# Tuning a nanobody against HypC, mutant by mutant

Our target is HypC, a hydrogenase assembly protein from Archaea, and our binder is a 124-residue nanobody. Every structure here is computed, and each verdict comes from a prediction about the interface rather than a measured affinity.

Target sequence: MCLAIPGKVVSIDKEKGFATVNYSGEQRKASTQLVEVKPGDYVIVQAQFIIQKIPKKEALEAIKVWQENEKK

Starting nanobody: QVQLQESGGGLVQAGGSLRLSCAASGRTSSINAMGWFRQAPGKEREFVATVVISNGKLVYADFVKGRFTLSRDNAKNMVYLQMNSLKPEDTAVYYCGAASRELSGGREYFIFYWGQGTQVTVSS

The two are predicted to dock like this:
């Protein structure tokens, strides 16, 4: 089990209700059905749903910590 | 706070049908979205079909392609997944999932609750 890492919203498909979320160059889709977002927002995703929007400063700090501890 | 119980899984031949049921109990008034997810061995859990409770909007994963239909009981504590034209690729454990809105420290977030899962096996 891994802790959720924040991703950055890069684009939104409002008609289908999905956002494209970037994780260090890897992009994944996530539903916007629960949380309204815009490009540039930092988010937590679970089960392909955006479940939380978090402030940029906190997101960048979390991403940095995760990258420094990226070991199994 | 929210308990989910799935039923209706089983073994079926390719081309066949199954109907999955999910009953929610506990603090069901806090549920904002409910639906079905699946996980095959060695793969991540992926969404299959969900409904937003407040507006009734249904969303299906692309692989469904009209084969599955999500529906709700009028009491909104039950959701169903009618699965038709089943393929061996649909073999997975199917989980009912419900998203509940939480507010802590002035921040909104959602928590997913999960059932124990029901096995669907599609043989060729």
């Amino acid at each position: 089990m891994c802790l959720a890492i924040p991703g950055k919203v890069v684009s939104i498909d409002k008609e289908k209700g999905f956002a494209t979320v970037n994780y260090s160059g890897e992009q994944r889709k996530a539903s916007t059905q629960l949380v309204e977002v815009k490009p540039g927002d930092y988010v937590i995703v679970q089960a392909q749903f955006i479940i939380q929007k978090i402030p940029k400063k906190e997101a960048l700090e979390a991403i940095k910590v995760w990258q420094e501890n990226e070991k199994k | 706070q929210v308990q989910l119980q799935e039923s209706g899984g089983g073994l079926v031949q390719a081309g066949g049908s199954l109907r999955l049921s999910c009953a929610a109990s506990g603090r069901t008034s806090s549920i904002n979205a409910m639906g079905w997810f699946r996980q095959a061995p060695g793969k991540e859990r992926e969404f299959v079909a969900t409904v937003v409770i407040s507006n009734g909007k249904l969303v299906y994963a692309d692989f469904v392609k009209g084969r599955f239909t999500l529906s709700r009981d009028n009491a909104k504590n039950m959701v169903y997944l009618q699965m038709n034209s089943l393929k061996p690729e649909d073999t997975a454990v199917y989980y009912c999932g419900a998203a509940s809105r939480e507010l802590s420290g002035g921040r909104e977030y959602f928590i997913f609750y999960w059932g124990q899962g029901t096995q669907v096996t599609v043989s060729s």

Residues are numbered sequentially along each chain, not by an antibody scheme.

In the starting model, the nanobody covers a greasy patch formed by target Leu34, Val35, Ala47, Phe49 and Ile51. Its CDR3 loop brings Ala99, Phe110 and Phe112 to this patch, while Tyr109 and Arg107 reach the surface beyond. Framework residues Phe37, Phe47 and Trp114 gather around target Ala47, Gln48 and Phe49. From CDR2, Thr50, Val52 and Val59 meet target Gln33.

Each mutant is built on the best design so far and compared with it. Its substitutions are carried forward only if it comes out ahead.

## Mutant 1: R107Y

Introducing R107Y into the binder lowers its predicted affinity for the target. Arg107, in CDR3, lies against target Pro55 and forms a salt bridge with Glu58 on a target helix. With tyrosine there, the binder has no reliable placement. An aromatic ring can suit a proline, but it cannot supply the positive charge, which may be the loss that matters.

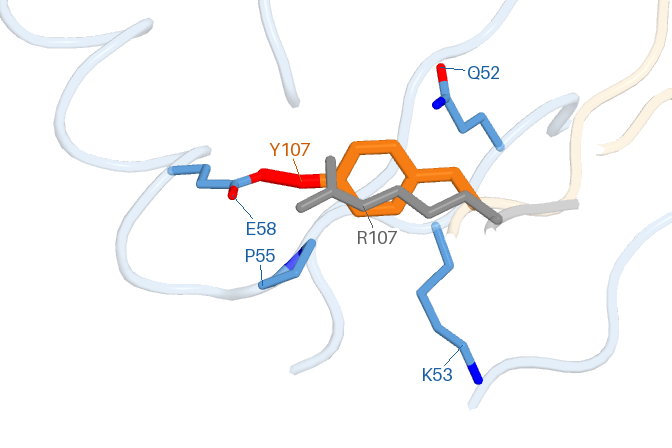
R107Y near target Gln52, Lys53, Pro55 and Glu58, with the old side chain in gray, the new one in orange and target residues in blue. These views use one predicted model apiece and draw its polar contacts as dashes; only those that persist from model to model count as bonds in the text.

## Mutant 2: A99G

Where A99G is made, the binder's predicted affinity falls sharply. The methyl group of Ala99, at the base of CDR3, rests against target Leu34, and without it the model finds no convincing binding arrangement. Glycine removes a hydrophobic contact and loosens the backbone, and either effect could be responsible.

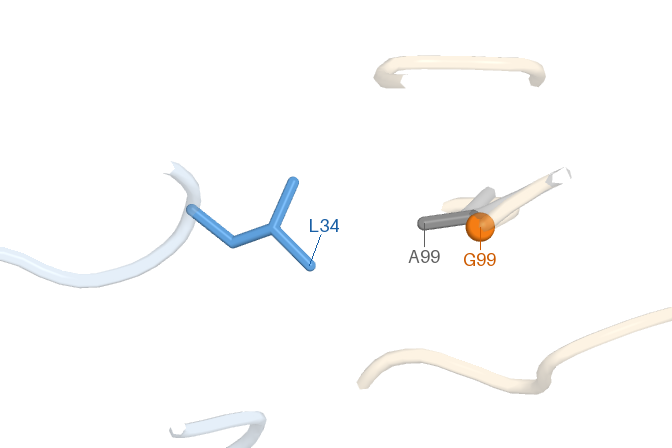
A99G beside target Leu34.

## Mutant 3: E108H

Within the binder, the E108H change decreases the predicted affinity. Glu108 in CDR3 only grazes target Gln52, yet the histidine version cannot be placed with confidence. So faint a contact does not explain the result.

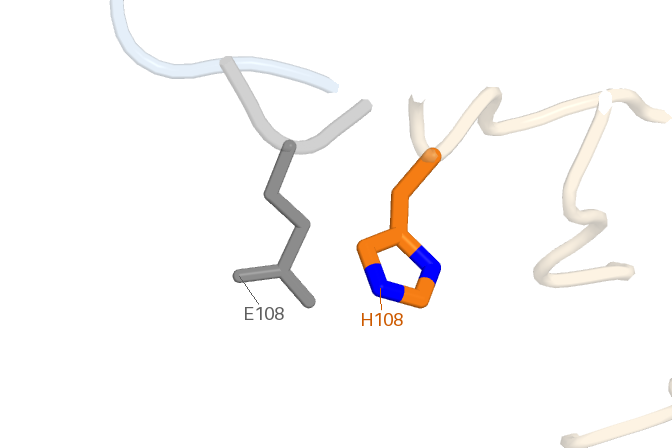
E108H laid onto the earlier design's pose, with no target residue close enough to draw.

## Mutant 4: N32Q

Introducing N32Q keeps the predicted affinity about level, so Asn32 stays. Both amides sit in CDR1 and just brush target Leu34. Elsewhere, binder Phe112 trades target Leu34 for Gln46, and binder Thr50 loses its hydrogen bond to target Gln33, with no clear net effect.

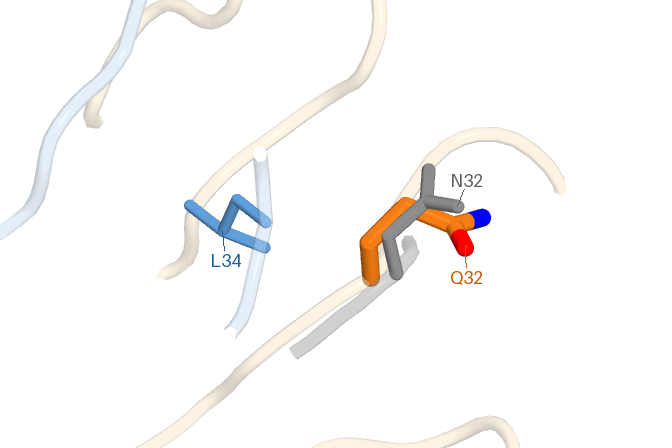
N32Q beside target Leu34.

## Mutant 5: S100T

Where S100T is made, the binder's predicted affinity climbs, and this becomes the best design so far. Neither serine nor threonine at this CDR3 position keeps a steady hold on the target, so contacts do not account for the gain. Threonine's branched side chain restricts the backbone and might steady the loop next to binder Ala99.

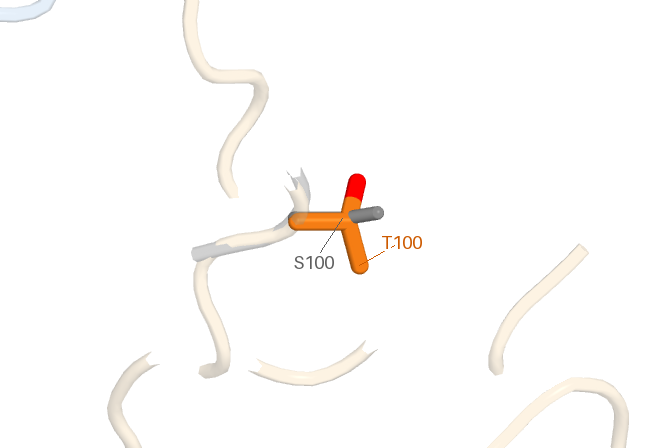
S100T, with no target residue close enough to draw.

## Mutant 6: V59T

The V59T change does not appreciably alter the predicted affinity, and valine is retained. In the current design, Val59 in CDR2 leans on target Gln33. Threonine keeps that contact, adds a hydrogen bond to it and touches target Phe18. A new hydrogen bond need not pay off, perhaps because both partners must give up water to form it.

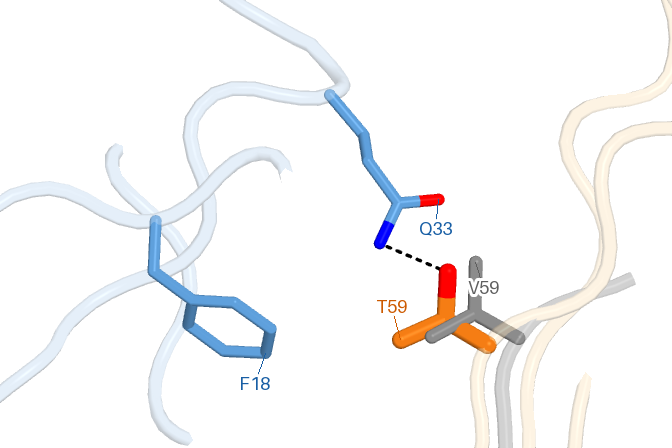
V59T with target Phe18 and Gln33.

## Mutant 7: E108G and F110L

Introducing E108G and F110L together greatly lowers the predicted affinity. Binder Glu108 is peripheral, but Phe110 nestles among target Leu34, Val35 and Ile51, and its backbone hydrogen-bonds to that of Ile51. The double mutant has no dependable pose. Leucine may underfill the patch and glycine may slacken CDR3, but their effects cannot be separated here.

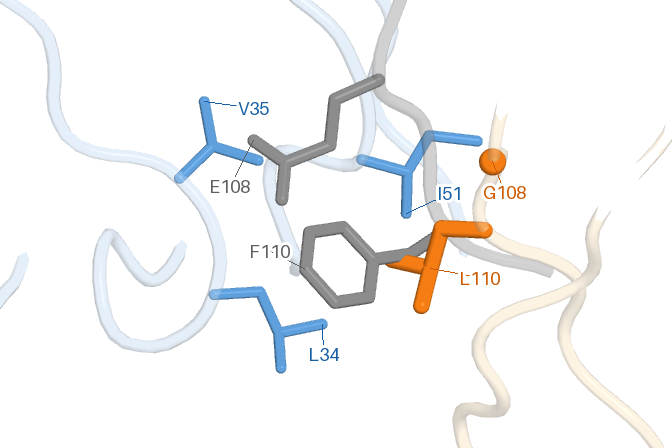
F110L and E108G laid onto the earlier design's pose, with target Leu34, Val35 and Ile51.

## Mutant 8: R107L and Y109N

Where R107L and Y109N are made, predicted affinity drops steeply. Binder Arg107 normally meets target Pro55 and Glu58, while Tyr109 lies along target Gln52. With both replaced, the placement becomes uncertain. Leucine cannot form the salt bridge, echoing mutant 1, but the shorter reach of asparagine could also contribute.

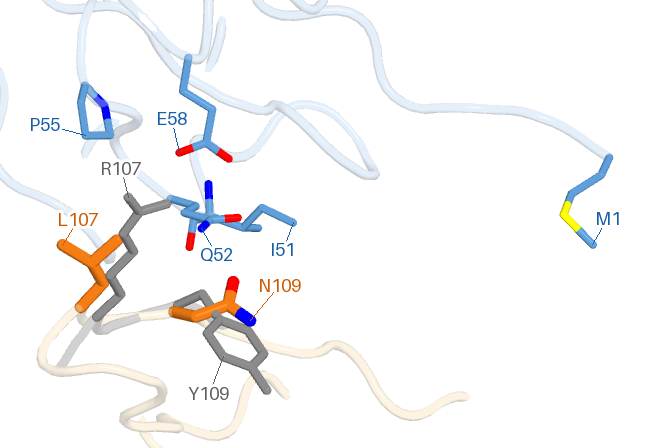
Y109N and R107L with target Met1, Ile51, Gln52, Pro55 and Glu58.

## Mutant 9: V52T and Y109R

Together, the V52T and Y109R changes increase the predicted affinity, and both join the best design so far. In CDR2, Val52 simply rests against target Gln33, whereas the similarly shaped threonine hydrogen-bonds to it. In CDR3, arginine takes over tyrosine's contact with target Gln52. A hydroxyl is a natural partner for a glutamine amide, but neither substitution is tested alone, so the credit belongs to the pair.

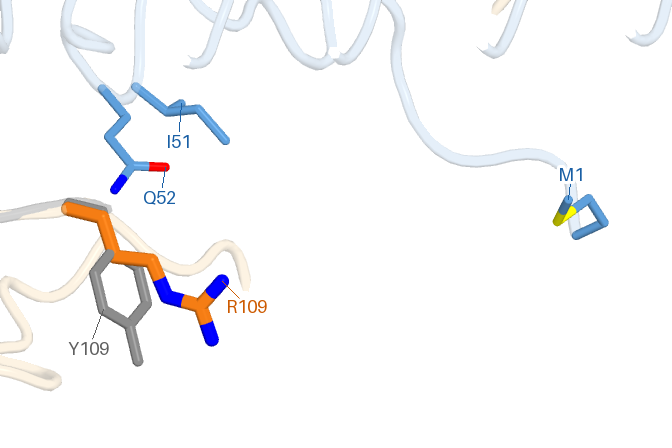
Y109R with target Met1, Ile51 and Gln52.

## Mutant 10: E108W

Introducing E108W lowers the predicted affinity. For all its bulk, tryptophan only skims target Gln52, as the binder's glutamate does. Every mutant that replaces Glu108 has fared worse, which suggests an indirect role, possibly in the shape or charge balance of CDR3.

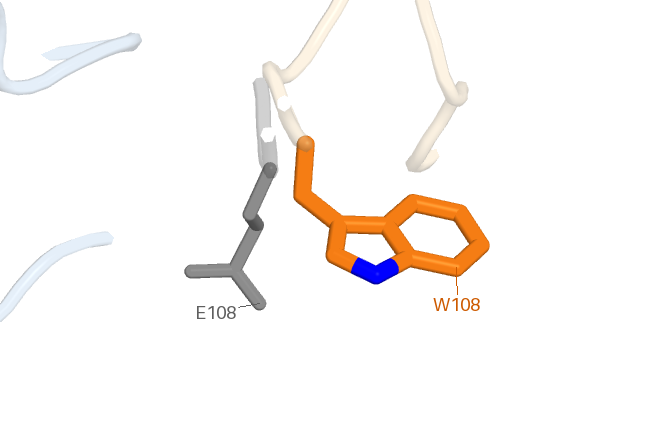
E108W, with no target residue close enough to draw.

## Mutant 11: V59T

Where V59T is made again, now alongside binder Thr52 and Arg109, predicted affinity is roughly preserved. This time valine touches target Phe18 and Gln33, while threonine touches only Gln33 and forms no hydrogen bond. The details vary but the verdict repeats, suggesting that either side chain will do. Val59 stays.

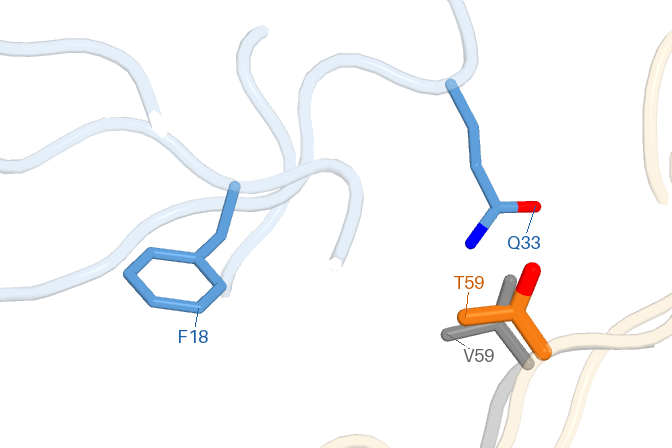
V59T in the updated design, with target Phe18 and Gln33.

## Mutant 12: A33L

Within the binder, the A33L change increases the predicted affinity, giving a new best design so far. Ala33 in CDR1 scarcely reaches target Leu34. Leucine extends to target Gln33, Leu34 and Phe49, and the backbone of binder Lys57 gains a hydrogen bond to target Gln33. The larger hydrophobic side chain probably fills spare room beside the greasy patch.

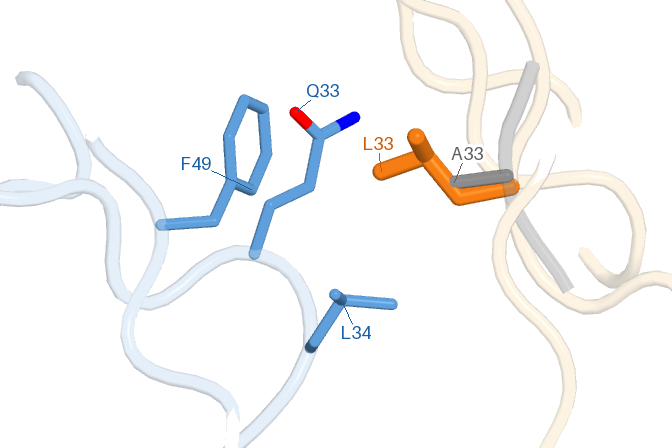
A33L with target Gln33, Leu34 and Phe49.

## Mutant 13: L33S and F112V

Introducing L33S and F112V severely lowers the predicted affinity. Binder Leu33 and Phe112 both cover target Leu34 and Phe49, with Leu33 also meeting target Gln33 and Phe112 meeting Ile51. Once both are shrunk, no trustworthy pose emerges. Lost hydrophobic packing is the likely cause, though we cannot divide it between the two.

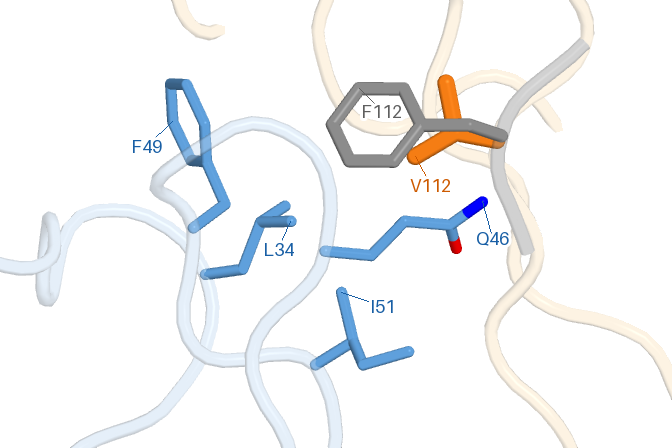
F112V laid onto the earlier design's pose, with target Leu34, Gln46, Phe49 and Ile51.

## Mutant 14: F112T

Where F112T is made alone, predicted affinity plunges. The ring of binder Phe112 spans target Leu34, Phe49 and Ile51, and with threonine the model cannot settle on a placement. Even with binder Leu33 intact, a short, partly polar side chain seems unable to replace that broad nonpolar surface.

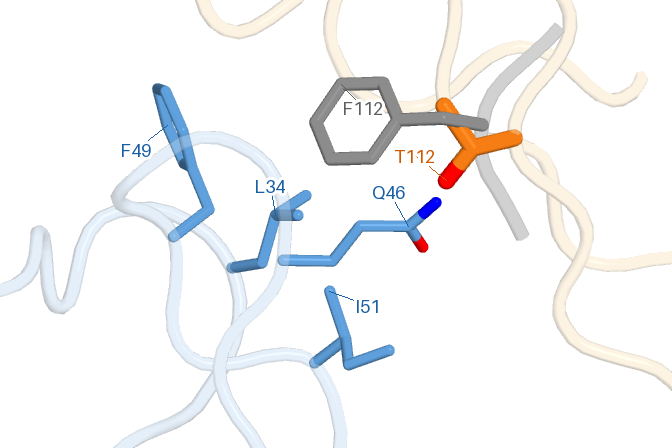
F112T laid onto the earlier design's pose, with target Leu34, Gln46, Phe49 and Ile51.

## Mutant 15: T50A and F112I

The T50A and F112I changes together greatly decrease the predicted affinity. Binder Thr50 hydrogen-bonds to target Gln33 and touches Phe49, next to the patch that binder Phe112 covers. Again the complex cannot be modelled confidently. Isoleucine is greasy but lacks a flat ring, so shape may matter at position 112, although losing the Thr50 hydroxyl clouds that reading.

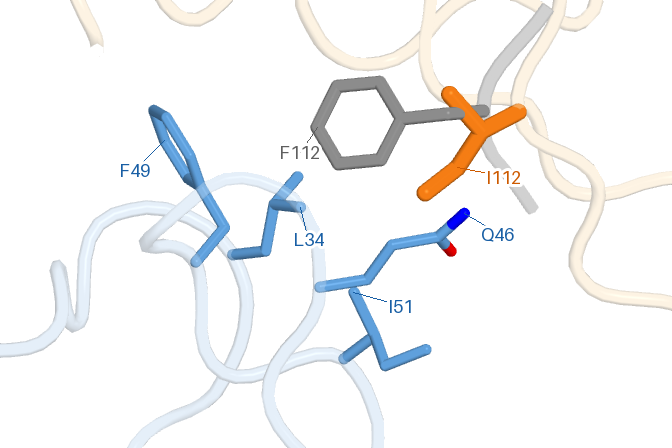
F112I laid onto the earlier design's pose, with target Leu34, Gln46, Phe49 and Ile51.

## Mutant 16: F110M

Introducing F110M lowers the predicted affinity. Methionine preserves the binder's contacts with target Leu34 and Ile51, including the backbone hydrogen bond, but no longer reaches Val35. The bond from binder Lys57 to target Gln33 also disappears. A slim, flexible chain appears to fill this spot less well than a ring.

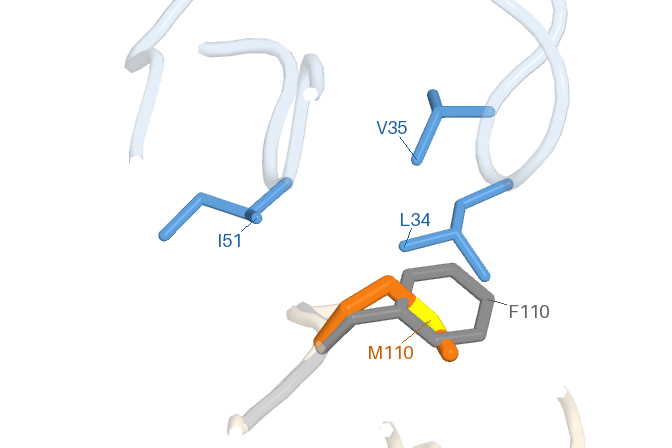
F110M with target Leu34, Val35 and Ile51.

## Mutant 17: K57S

Where K57S is made, predicted affinity is essentially preserved, and lysine remains. This CDR2 residue hydrogen-bonds to target Gln33 through its backbone, which serine does too. That likely explains why a very different side chain is tolerated.

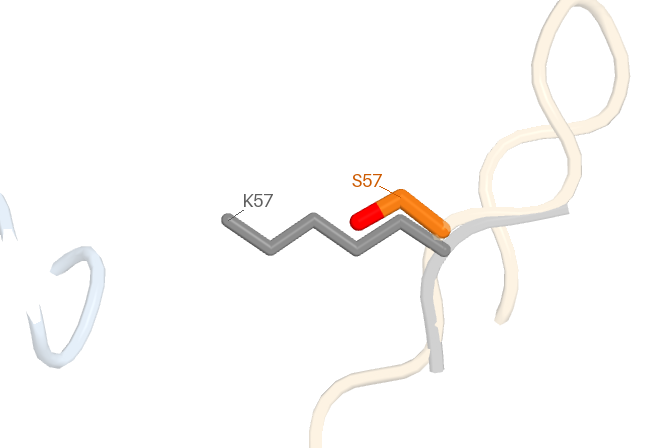
K57S, with no target residue close enough to draw.

## Mutant 18: A99I

Within the binder, the A99I change sharply decreases the predicted affinity. Isoleucine keeps alanine's contact with target Leu34 and adds Phe49, but the interface shifts around it. Binder Phe112 picks up target Gln46 and Ala47, and binder Asp62 forms a salt bridge with target Lys16. Meanwhile, binder Phe37 leaves target Ala47, binder Thr50 leaves target Phe49, and binder Lys57 loses its hydrogen bond.

Since glycine also fares badly, position 99 seems sized for a methyl group, with extra bulk displacing its neighbors.

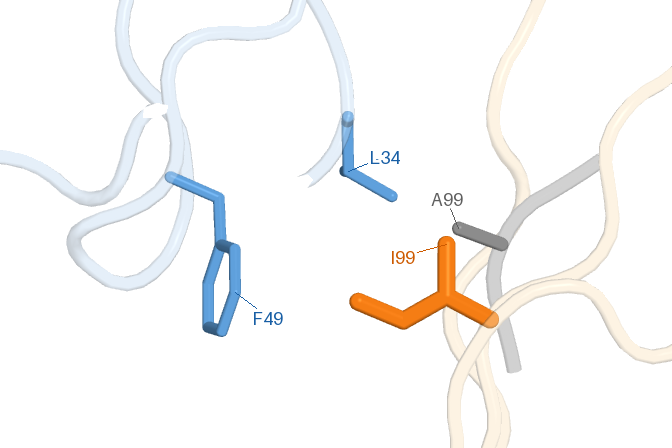
A99I with target Leu34 and Phe49.

## Mutant 19: R109G

Introducing R109G lowers the predicted affinity. Binder Arg109 lies along target Gln52, whereas glycine makes only glancing contact with Ile51 and Gln52. The hydrogen bond from binder Lys57 is lost as well. A sizeable side chain seems useful here, though this does not show that arginine beats the original tyrosine.

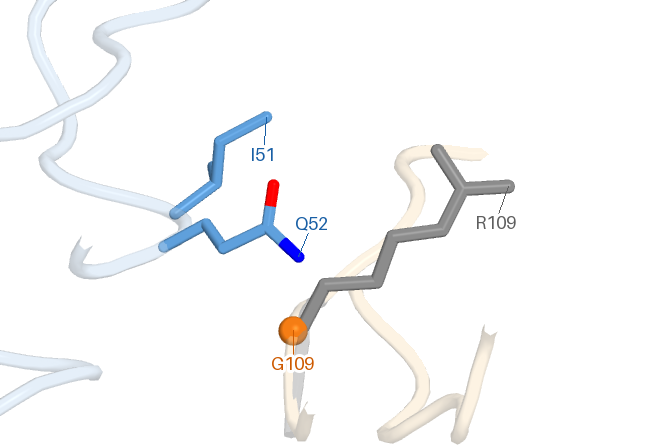
R109G with target Ile51 and Gln52.

## The final design

The best design overall is mutant 12, which carries A33L, V52T, S100T and Y109R. Its predicted binding is far better than that of the starting nanobody, and its interface is modelled with confidence. That model also shows a salt bridge between binder framework Glu44 and target Arg28.

Final nanobody: QVQLQESGGGLVQAGGSLRLSCAASGRTSSINLMGWFRQAPGKEREFVATVTISNGKLVYADFVKGRFTLSRDNAKNMVYLQMNSLKPEDTAVYYCGAATRELSGGRERFIFYWGQGTQVTVSS

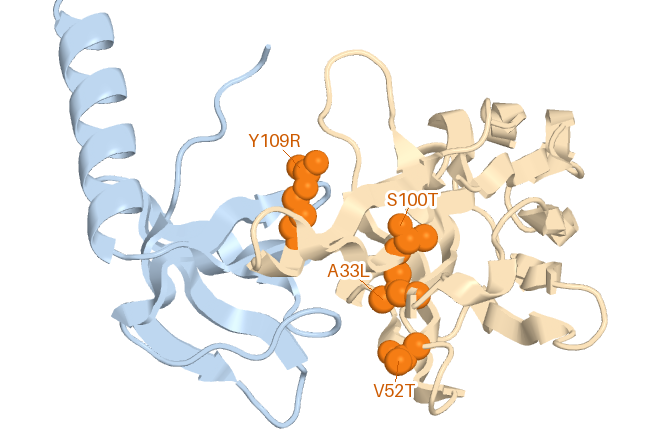
The final complex, with the target in pale blue, the binder in pale orange and the side chains that differ from the start as orange spheres.

## What HypC wants from a binder

Above all, the predictions favor well-fitted hydrophobic cover for target Leu34, Val35, Phe49 and Ile51. On the binder, that means phenylalanine at 110 and 112, leucine at 33 and a small alanine at 99. Framework Phe37, Phe47 and Trp114 complete the cover around target Ala47 and Phe49, though they are never varied.

Around the rim, the favored design offers target Gln33 hydroxyls from binder Thr50 and Thr52, and meets target Glu58 with the positive charge of binder Arg107. A long side chain at binder position 109 lies along target Gln52. Binder Thr100 and Glu108 are preferred despite having little or no contact, while positions 32, 57 and 59 tolerate the substitutions tried.

The predictions argue against giving up either CDR3 phenylalanine, shrinking or enlarging Ala99, removing the charges at 107 and 108, or putting glycine at 109. They also warn against judging a substitution by its new contacts alone: extra bulk is favored at binder position 33, where there seems to be room, and heavily penalized at 99, where there seems to be none.